Side-chain swaps in a minibinder against a hydrogenase maturation protease

The target is the hydrogenase maturation protease of a Thermoplasmata archaeon.

Target sequence: MKKIGVIGVGNPLRRDDGIGVFLLKKLIDRKYGLPAGIEYIDGGTGYLNLIHDLDRFDIVVFIDAVDFNGKPGDSKIFEYEDIKSKKINFSSSSHGEDIVQVIDFSKSVDMLPERVVFFGVQPKDVSFGDTFSDELSTKSDVLIDDLICYLKKLVDDI

Starting binder sequence: DDDERERRRAHKALKALRKLAKQIREALEDGYDPDEVYRKYEKKLERKVRKIYGGDDDETDPTFRKYKKLFRFIFRKILRKLRRRR

Modelled complex:
Amino acid sequence: MKKIGVIGVGNPLRRDDGIGVFLLKKLIDRKYGLPAGIEYIDGGTGYLNLIHDLDRFDIVVFIDAVDFNGKPGDSKIFEYEDIKSKKINFSSSSHGEDIVQVIDFSKSVDMLPERVVFFGVQPKDVSFGDTFSDELSTKSDVLIDDLICYLKKLVDDI
Amino acid sequence: DDDERERRRAHKALKALRKLAKQIREALEDGYDPDEVYRKYEKKLERKVRKIYGGDDDETDPTFRKYKKLFRFIFRKILRKLRRRR
Repeated sequence: MKKIGVIGVGNPLRRDDGIGVFLLKKLIDRKYGLPAGIEYIDGGTGYLNLIHDLDRFDIVVFIDAVDFNGKPGDSKIFEYEDIKSKKINFSSSSHGEDIVQVIDFSKSVDMLPERVVFFGVQPKDVSFGDTFSDELSTKSDVLIDDLICYLKKLVDDI
Repeated sequence: DDDERERRRAHKALKALRKLAKQIREALEDGYDPDEVYRKYEKKLERKVRKIYGGDDDETDPTFRKYKKLFRFIFRKILRKLRRRR
């Protein structure tokens, strides 16, 4: 049985940059409708610990604020390999860049999961603050539904 | 700002550890004693972490403990993989 981990990352003190941790907590609070066999991890901003977490799973899904030139509140699903092959322009988020560096490190020491996936959410505002932009606030329920839908598909495909 | 400073420090430390991991793998492949390799490169890591985070930190500092745990974890993985190839 493949081990699946879902890791929310981001800084709740940086407005929309907190969306990954927020959505992760919303998944945990939902007790109905989630696929079985997934471990949920609040990754926060502690990037060193992510190296240990990456080694625990065959498939890792990061929930993160990612600038992919979408509209604020849009989501996009992509894999680490899509970033490395330059099929996806993964830029401008210093937070996302730090995660790629951790994944690059894990690969360099032969500790990378079989699949590393991003559920990326386009931010509007990552300045200091503890509230989301209006765009992300209004999209939060849709984002949770999209994320659950993806996770169900992921479990079905293995 | 403090969050950005920590990210830069963590990046520097990971870059150093990546370089040490390559050197560790090469030393173990060359047949050096694993216990001697561990001690040598653990000391190198400690010096680099102390330089990055500030040199007077106590050995019980959570930052040093975190990097020592990571180093041990990576060393064991490298050694295990090399032994499987034989």

However believable they look, all structures and binding effects here are computed rather than measured.

Trial 1 applies D1E, R7D, R18K and L70I to the starting binder, the initial template (the best design so far), and ranks lower. Binder Arg7, in helix 1, gives up a salt bridge to target Asp98 and a hydrogen bond to Ser94, while Asp7 bonds only to the target's Glu97 backbone. Placing an acid beside acids is a likely cost. Lys18 keeps the arginine's contacts, Ile70 trades target His52 for Leu48, and position 1 makes no lasting contact.

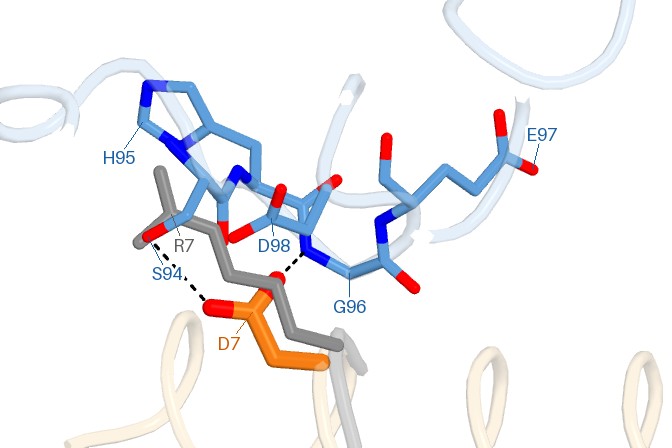
R7D, with the old binder laid onto the new pose, the old side chain gray, the new one orange and target Ser94 through Asp98 blue. Here and below, any dashes link polar atoms that lie close in one sampled model; some don't hold up in repeat predictions, and the text doesn't count them.

Trial 2, D61P with I74V, ranks about the same, so the template stays. Binder position 61 lies in a loop and engages the target in neither form. In helix 3, Val74 keeps the isoleucine's contact with target Phe105 and adds Val109, suggesting that this nonpolar patch accepts a slightly smaller branched side chain.

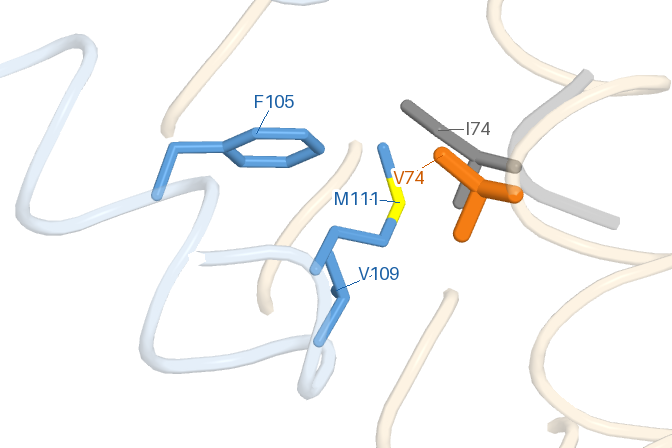
I74V beside target Phe105, Val109 and Met111.

Trial 3 combines H11Y, F64L, L70I and I74V for a predicted gain, and all four enter the template. Binder Tyr11 lies against target Gln101 as the histidine did, now hydrogen bonding through its own backbone. Ile70 keeps target Ile51 and exchanges His52 for Leu48 and Phe105, more uniformly hydrophobic company. Val74 stays on target Phe105, and position 64 remains outside the interface. L70I and I74V have both appeared without a gain, which hints at Tyr11, but no swap is isolated.

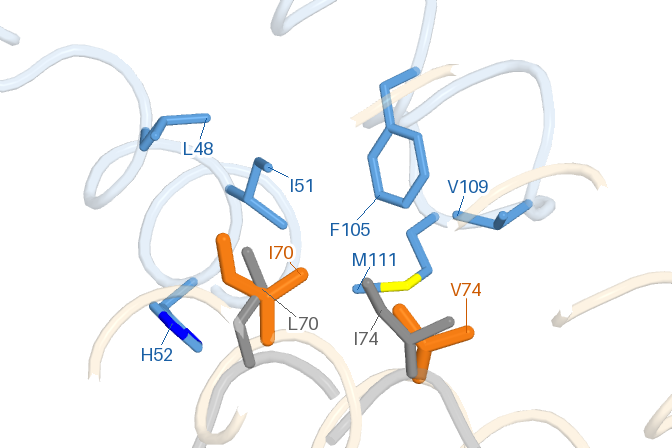
L70I and I74V among target Leu48, Ile51, His52 and Phe105.

Trial 4 makes F73W and V74A and ranks far worse. Binder Trp73 retains the phenylalanine's contacts with target His52, Asp55 and Met111, adds Ile51 and Val109, and hydrogen bonds to Asp55. Ala74, however, only grazes target Phe105 and Val109, and the binder's helix 1 loses touch with target His95 and Gly96. The alanine may leave a hollow, or the larger ring may disturb how the binder sits.

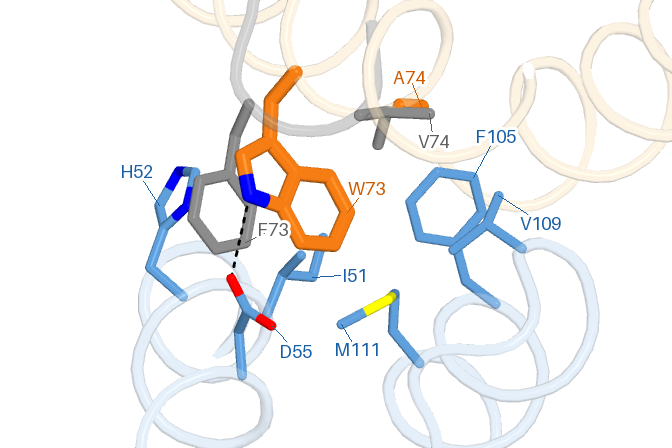
F73W and V74A with target His52, Asp55, Phe105 and Met111.

Trial 5 brings L14M, I70Q and F73Y, and the predicted loss is large. No reliable binding arrangement emerges, so new contacts cannot be read. In the template, binder Leu14 and Ile70 both cover target Leu48 and Phe105. A polar glutamine would plausibly be costly to bury there, though the other swaps may share the blame.

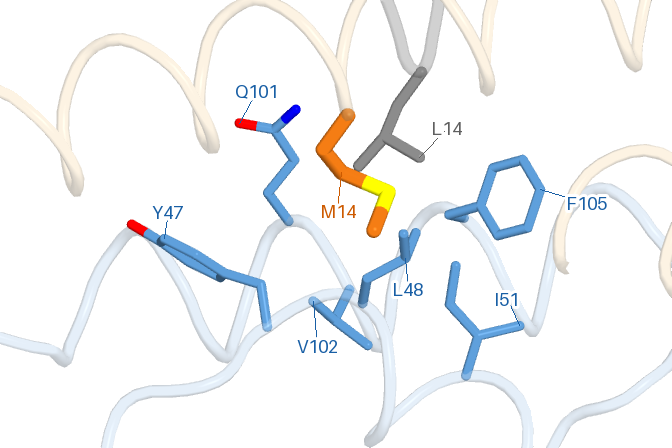
L14M with target Leu48, Gln101 and Phe105.

Trial 6, with R7Q and K69Y, ranks lower. Binder Gln7 still meets target Asp98 and hydrogen bonds to it and to the Ser94 backbone, but offers this acidic stretch no positive charge. Tyr69 drops the lysine's contact with target His52, and binder Ile70 comes away from target Phe105. Either swap could be responsible.

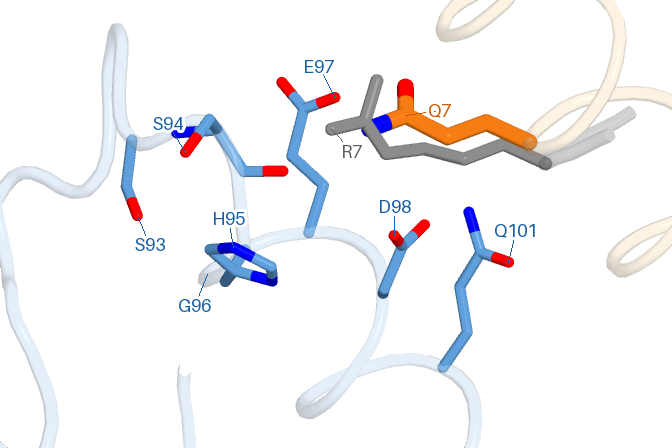
R7Q near target Ser94, Gly96, Glu97 and Asp98.

Trial 7 introduces E6V, L14D, R18K and K66R and ranks far lower. The variant cannot be placed on the target with any certainty. The likeliest cause is Asp14, which puts a charge where the binder's leucine met target Leu48, Gln101 and Phe105. R18K and K66R conserve charge, while E6V alters a residue that rested against target Gly96.

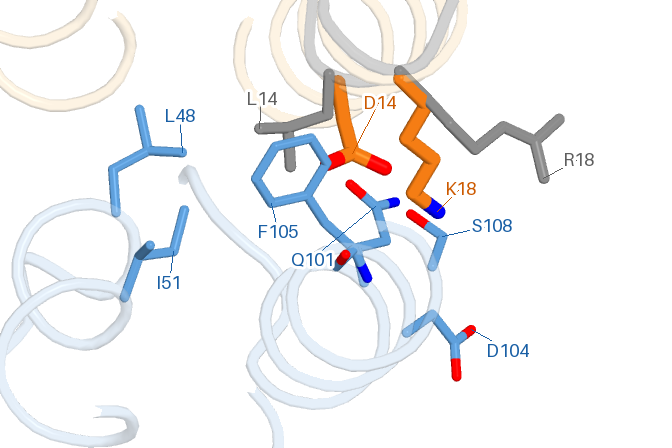
L14D and R18K, laid onto the earlier design's pose, with target Leu48, Gln101, Phe105 and Ser108.

Trial 8 tests A10K, K66S, Y67V and K81H, giving a predicted loss. Binder Lys10 reaches target Tyr47, whereas the alanine only brushed Gln101. But Ser66 and His81 forfeit salt bridges to target Glu97 and Asp110 respectively, and Val67 scarcely reaches target Leu48, which the tyrosine covered. These losses seem to outweigh the added contact.

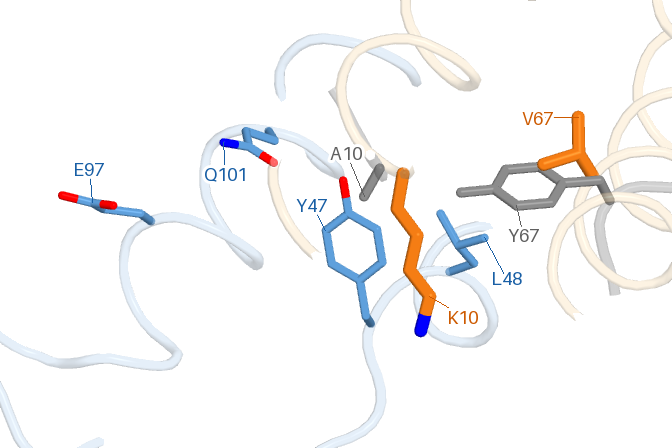
A10K and Y67V with target Tyr47, Leu48, Glu97 and Gln101.

In trial 9, R18L and A21L together rank worse. Both binder leucines settle against target Phe105, but position 18 lets go of target Ser108 and the whole binder shifts, losing helix 1 contacts with target His95, Gly96 and Asp98. Extra nonpolar bulk around Phe105 may come at the expense of the fit further along.

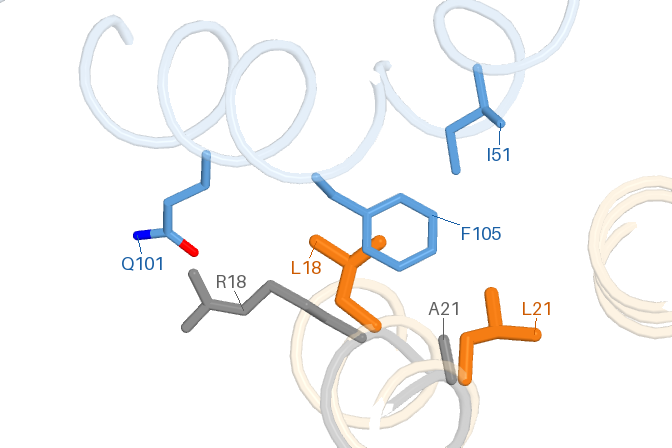
R18L and A21L with target Ile51, Gln101 and Phe105, the old binder laid onto the new pose.

Trial 10 pairs K66Q with K69D and ranks higher, becoming the template. Binder position 66 abandons its salt bridge to target Glu97, and the glutamine instead lies along Leu48 and hydrogen bonds to Asn49. A neutral amide may suit this border between nonpolar and polar surface. Asp69 has less contact with target His52 than the lysine had, so the contacts do not explain any benefit from that swap.

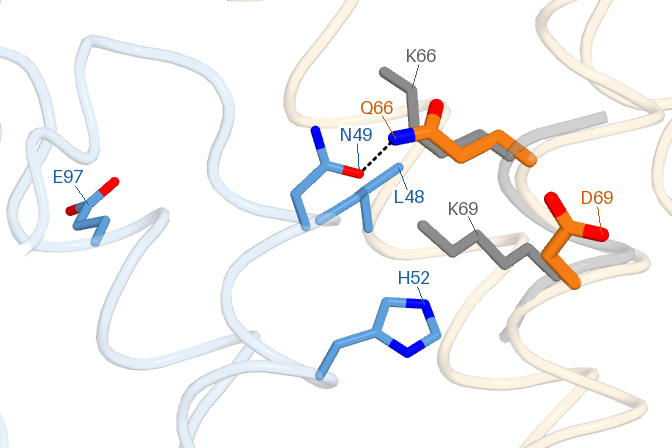
K66Q and K69D with target Leu48, Asn49, His52 and Glu97.

Trial 11 makes L14I, R18H, Q66V and Y67R, for a large predicted loss. Binder Ile14 keeps target Leu48 but trades Phe105 for Val102, and His18 no longer reaches target Ser108. Val66 loses the glutamine's hold on target Leu48 and Asn49, while Arg67 only skims Leu48. Thinner coverage of Leu48 and Phe105 is a reasonable explanation.

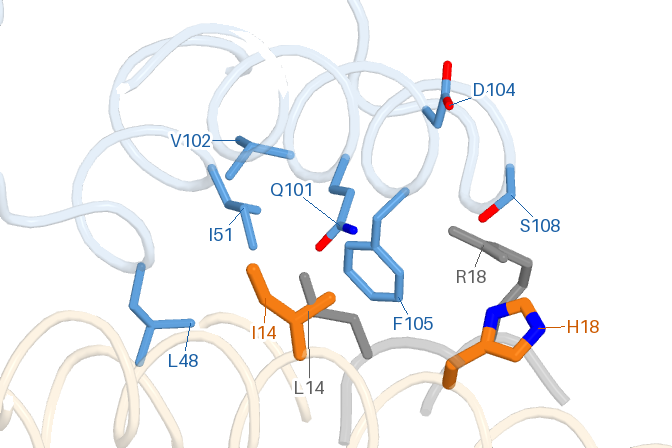
L14I and R18H with target Leu48, Val102, Phe105 and Ser108.

Trial 12, Y11T plus K77Y, ranks lower. Binder Thr11 hydrogen bonds to target Gln101 but lacks the ring's packing. Tyr77 touches target Asp55, Asp110 and Met111 and bonds to the Asp110 backbone, yet cannot replace the lysine's salt bridge to Asp55. Binder Lys81 also loses its bridge to target Asp110, so weaker charge pairing may contribute.

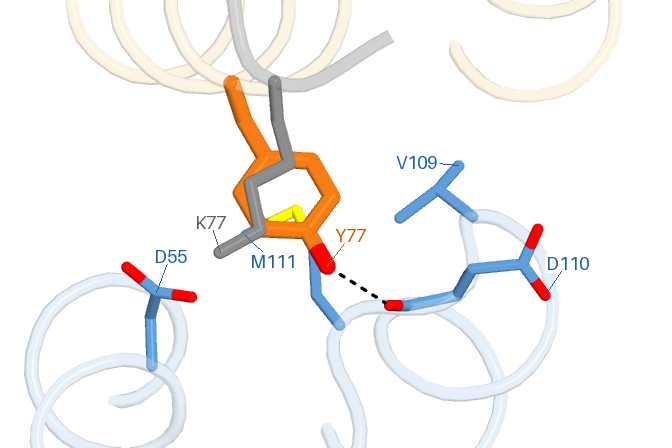
K77Y beside target Asp55, Val109, Asp110 and Met111.

Trial 13 combines R7D, F73Y and K81R and ranks worse. Binder Asp7 sits near target Glu97 and Asp98, replacing a salt bridge with probable repulsion. Arg81 bonds to the backbone of target Val109 and Asp110 but lacks the lysine's salt bridge. Tyr73 adds a hydrogen bond to target Asp55, apparently not enough to compensate.

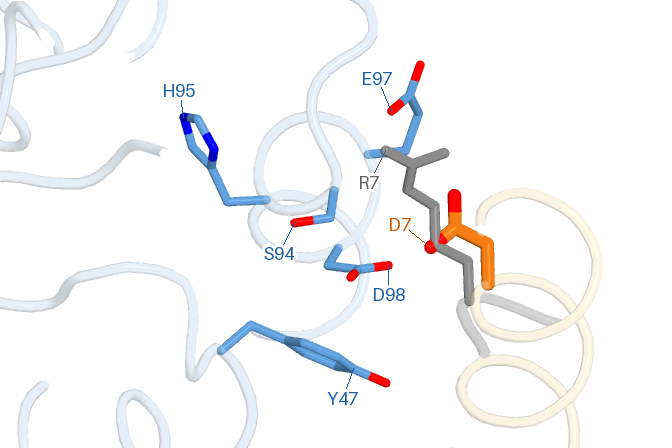
R7D with target Ser94, Glu97 and Asp98.

In trial 14, R7Q, R18N and K77Q yield a predicted loss. The new amides all find partners: binder Gln7 hydrogen bonds to target Glu97 and Asp98, Asn18 bonds to target Ser108, and Gln77 stays against target Met111. The salt bridges to target Asp98 and Asp55 are gone, however, suggesting that neutral contacts substitute poorly for charge at these sites.

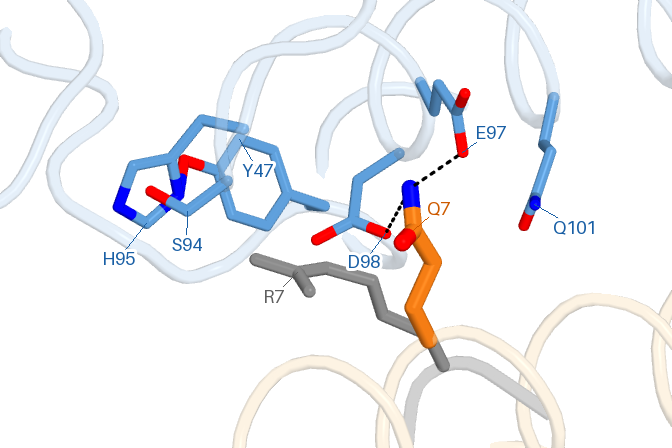
R7Q with target Ser94, Glu97, Asp98 and Gln101.

Trial 15 introduces A10F, F73S and R80G and ranks better, so all three join the template. Where binder Ala10 hardly reached the target, Phe10 nestles against its Tyr47, Leu48 and Val102, and neighbouring binder Tyr11 gains a hydrogen bond to target Asp98. Ser73 keeps only target Met111, giving up His52 and Asp55, though binder Ile70 picks up His52. Position 80 has no lasting contact either way. Filling the hydrophobic site beside position 10 is the likeliest benefit, but that swap is not tested alone.

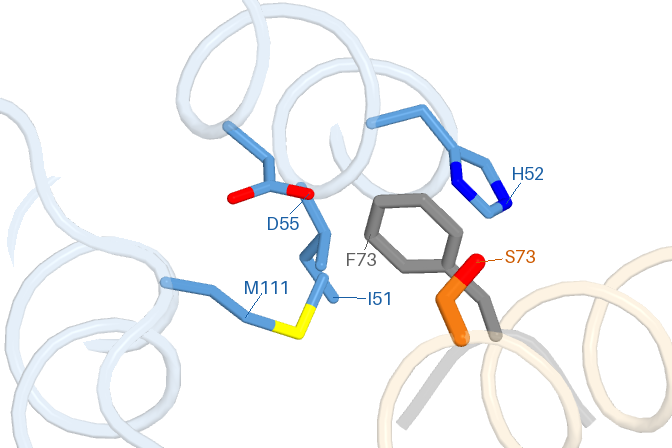
F73S with target Ile51, His52, Asp55 and Met111.

The trial 15 design is the best overall, carrying A10F, H11Y, F64L, K66Q, K69D, L70I, F73S, I74V and R80G. It ranks far higher than the start, and its interface is predicted with confidence.

Final binder sequence: DDDERERRRFYKALKALRKLAKQIREALEDGYDPDEVYRKYEKKLERKVRKIYGGDDDETDPTLRQYKDIFRSVFRKILGKLRRRR

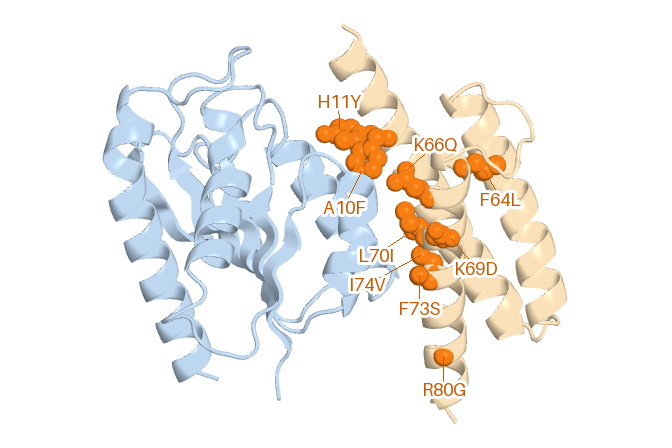
The final complex, with the target pale blue, the binder pale orange and side chains that differ from the start as orange spheres.

The predictions favor a hydrophobic center flanked by positive charges, although swaps always come in groups, so each position's preference is an inference. At the center, binder Phe10, Leu14, Leu17, Tyr67, Ile70 and Val74 supply aromatic and branched side chains to cover target Tyr47, Leu48, Ile51, Val102, Phe105 and Val109. On the flanks, binder Arg7, Lys77 and Lys81 pair with target Asp98, Asp55 and Asp110 respectively. The border suits side chains with both packing surface and a polar end: binder Tyr11 at target Asp98 and Gln101, Arg18 at target Phe105 and Ser108, and Gln66 at target Leu48 and Asn49.

The predictions argue against acidic or neutral residues at binder position 7, replacing the lysines at 77 and 81, putting polar groups at 14 or 70, and trimming 67 to valine or 74 to alanine. Every variant that replaces Leu14 ranks far lower. Position 73 tolerates serine, while larger rings there appear only in lower-ranking designs, even when they add contacts.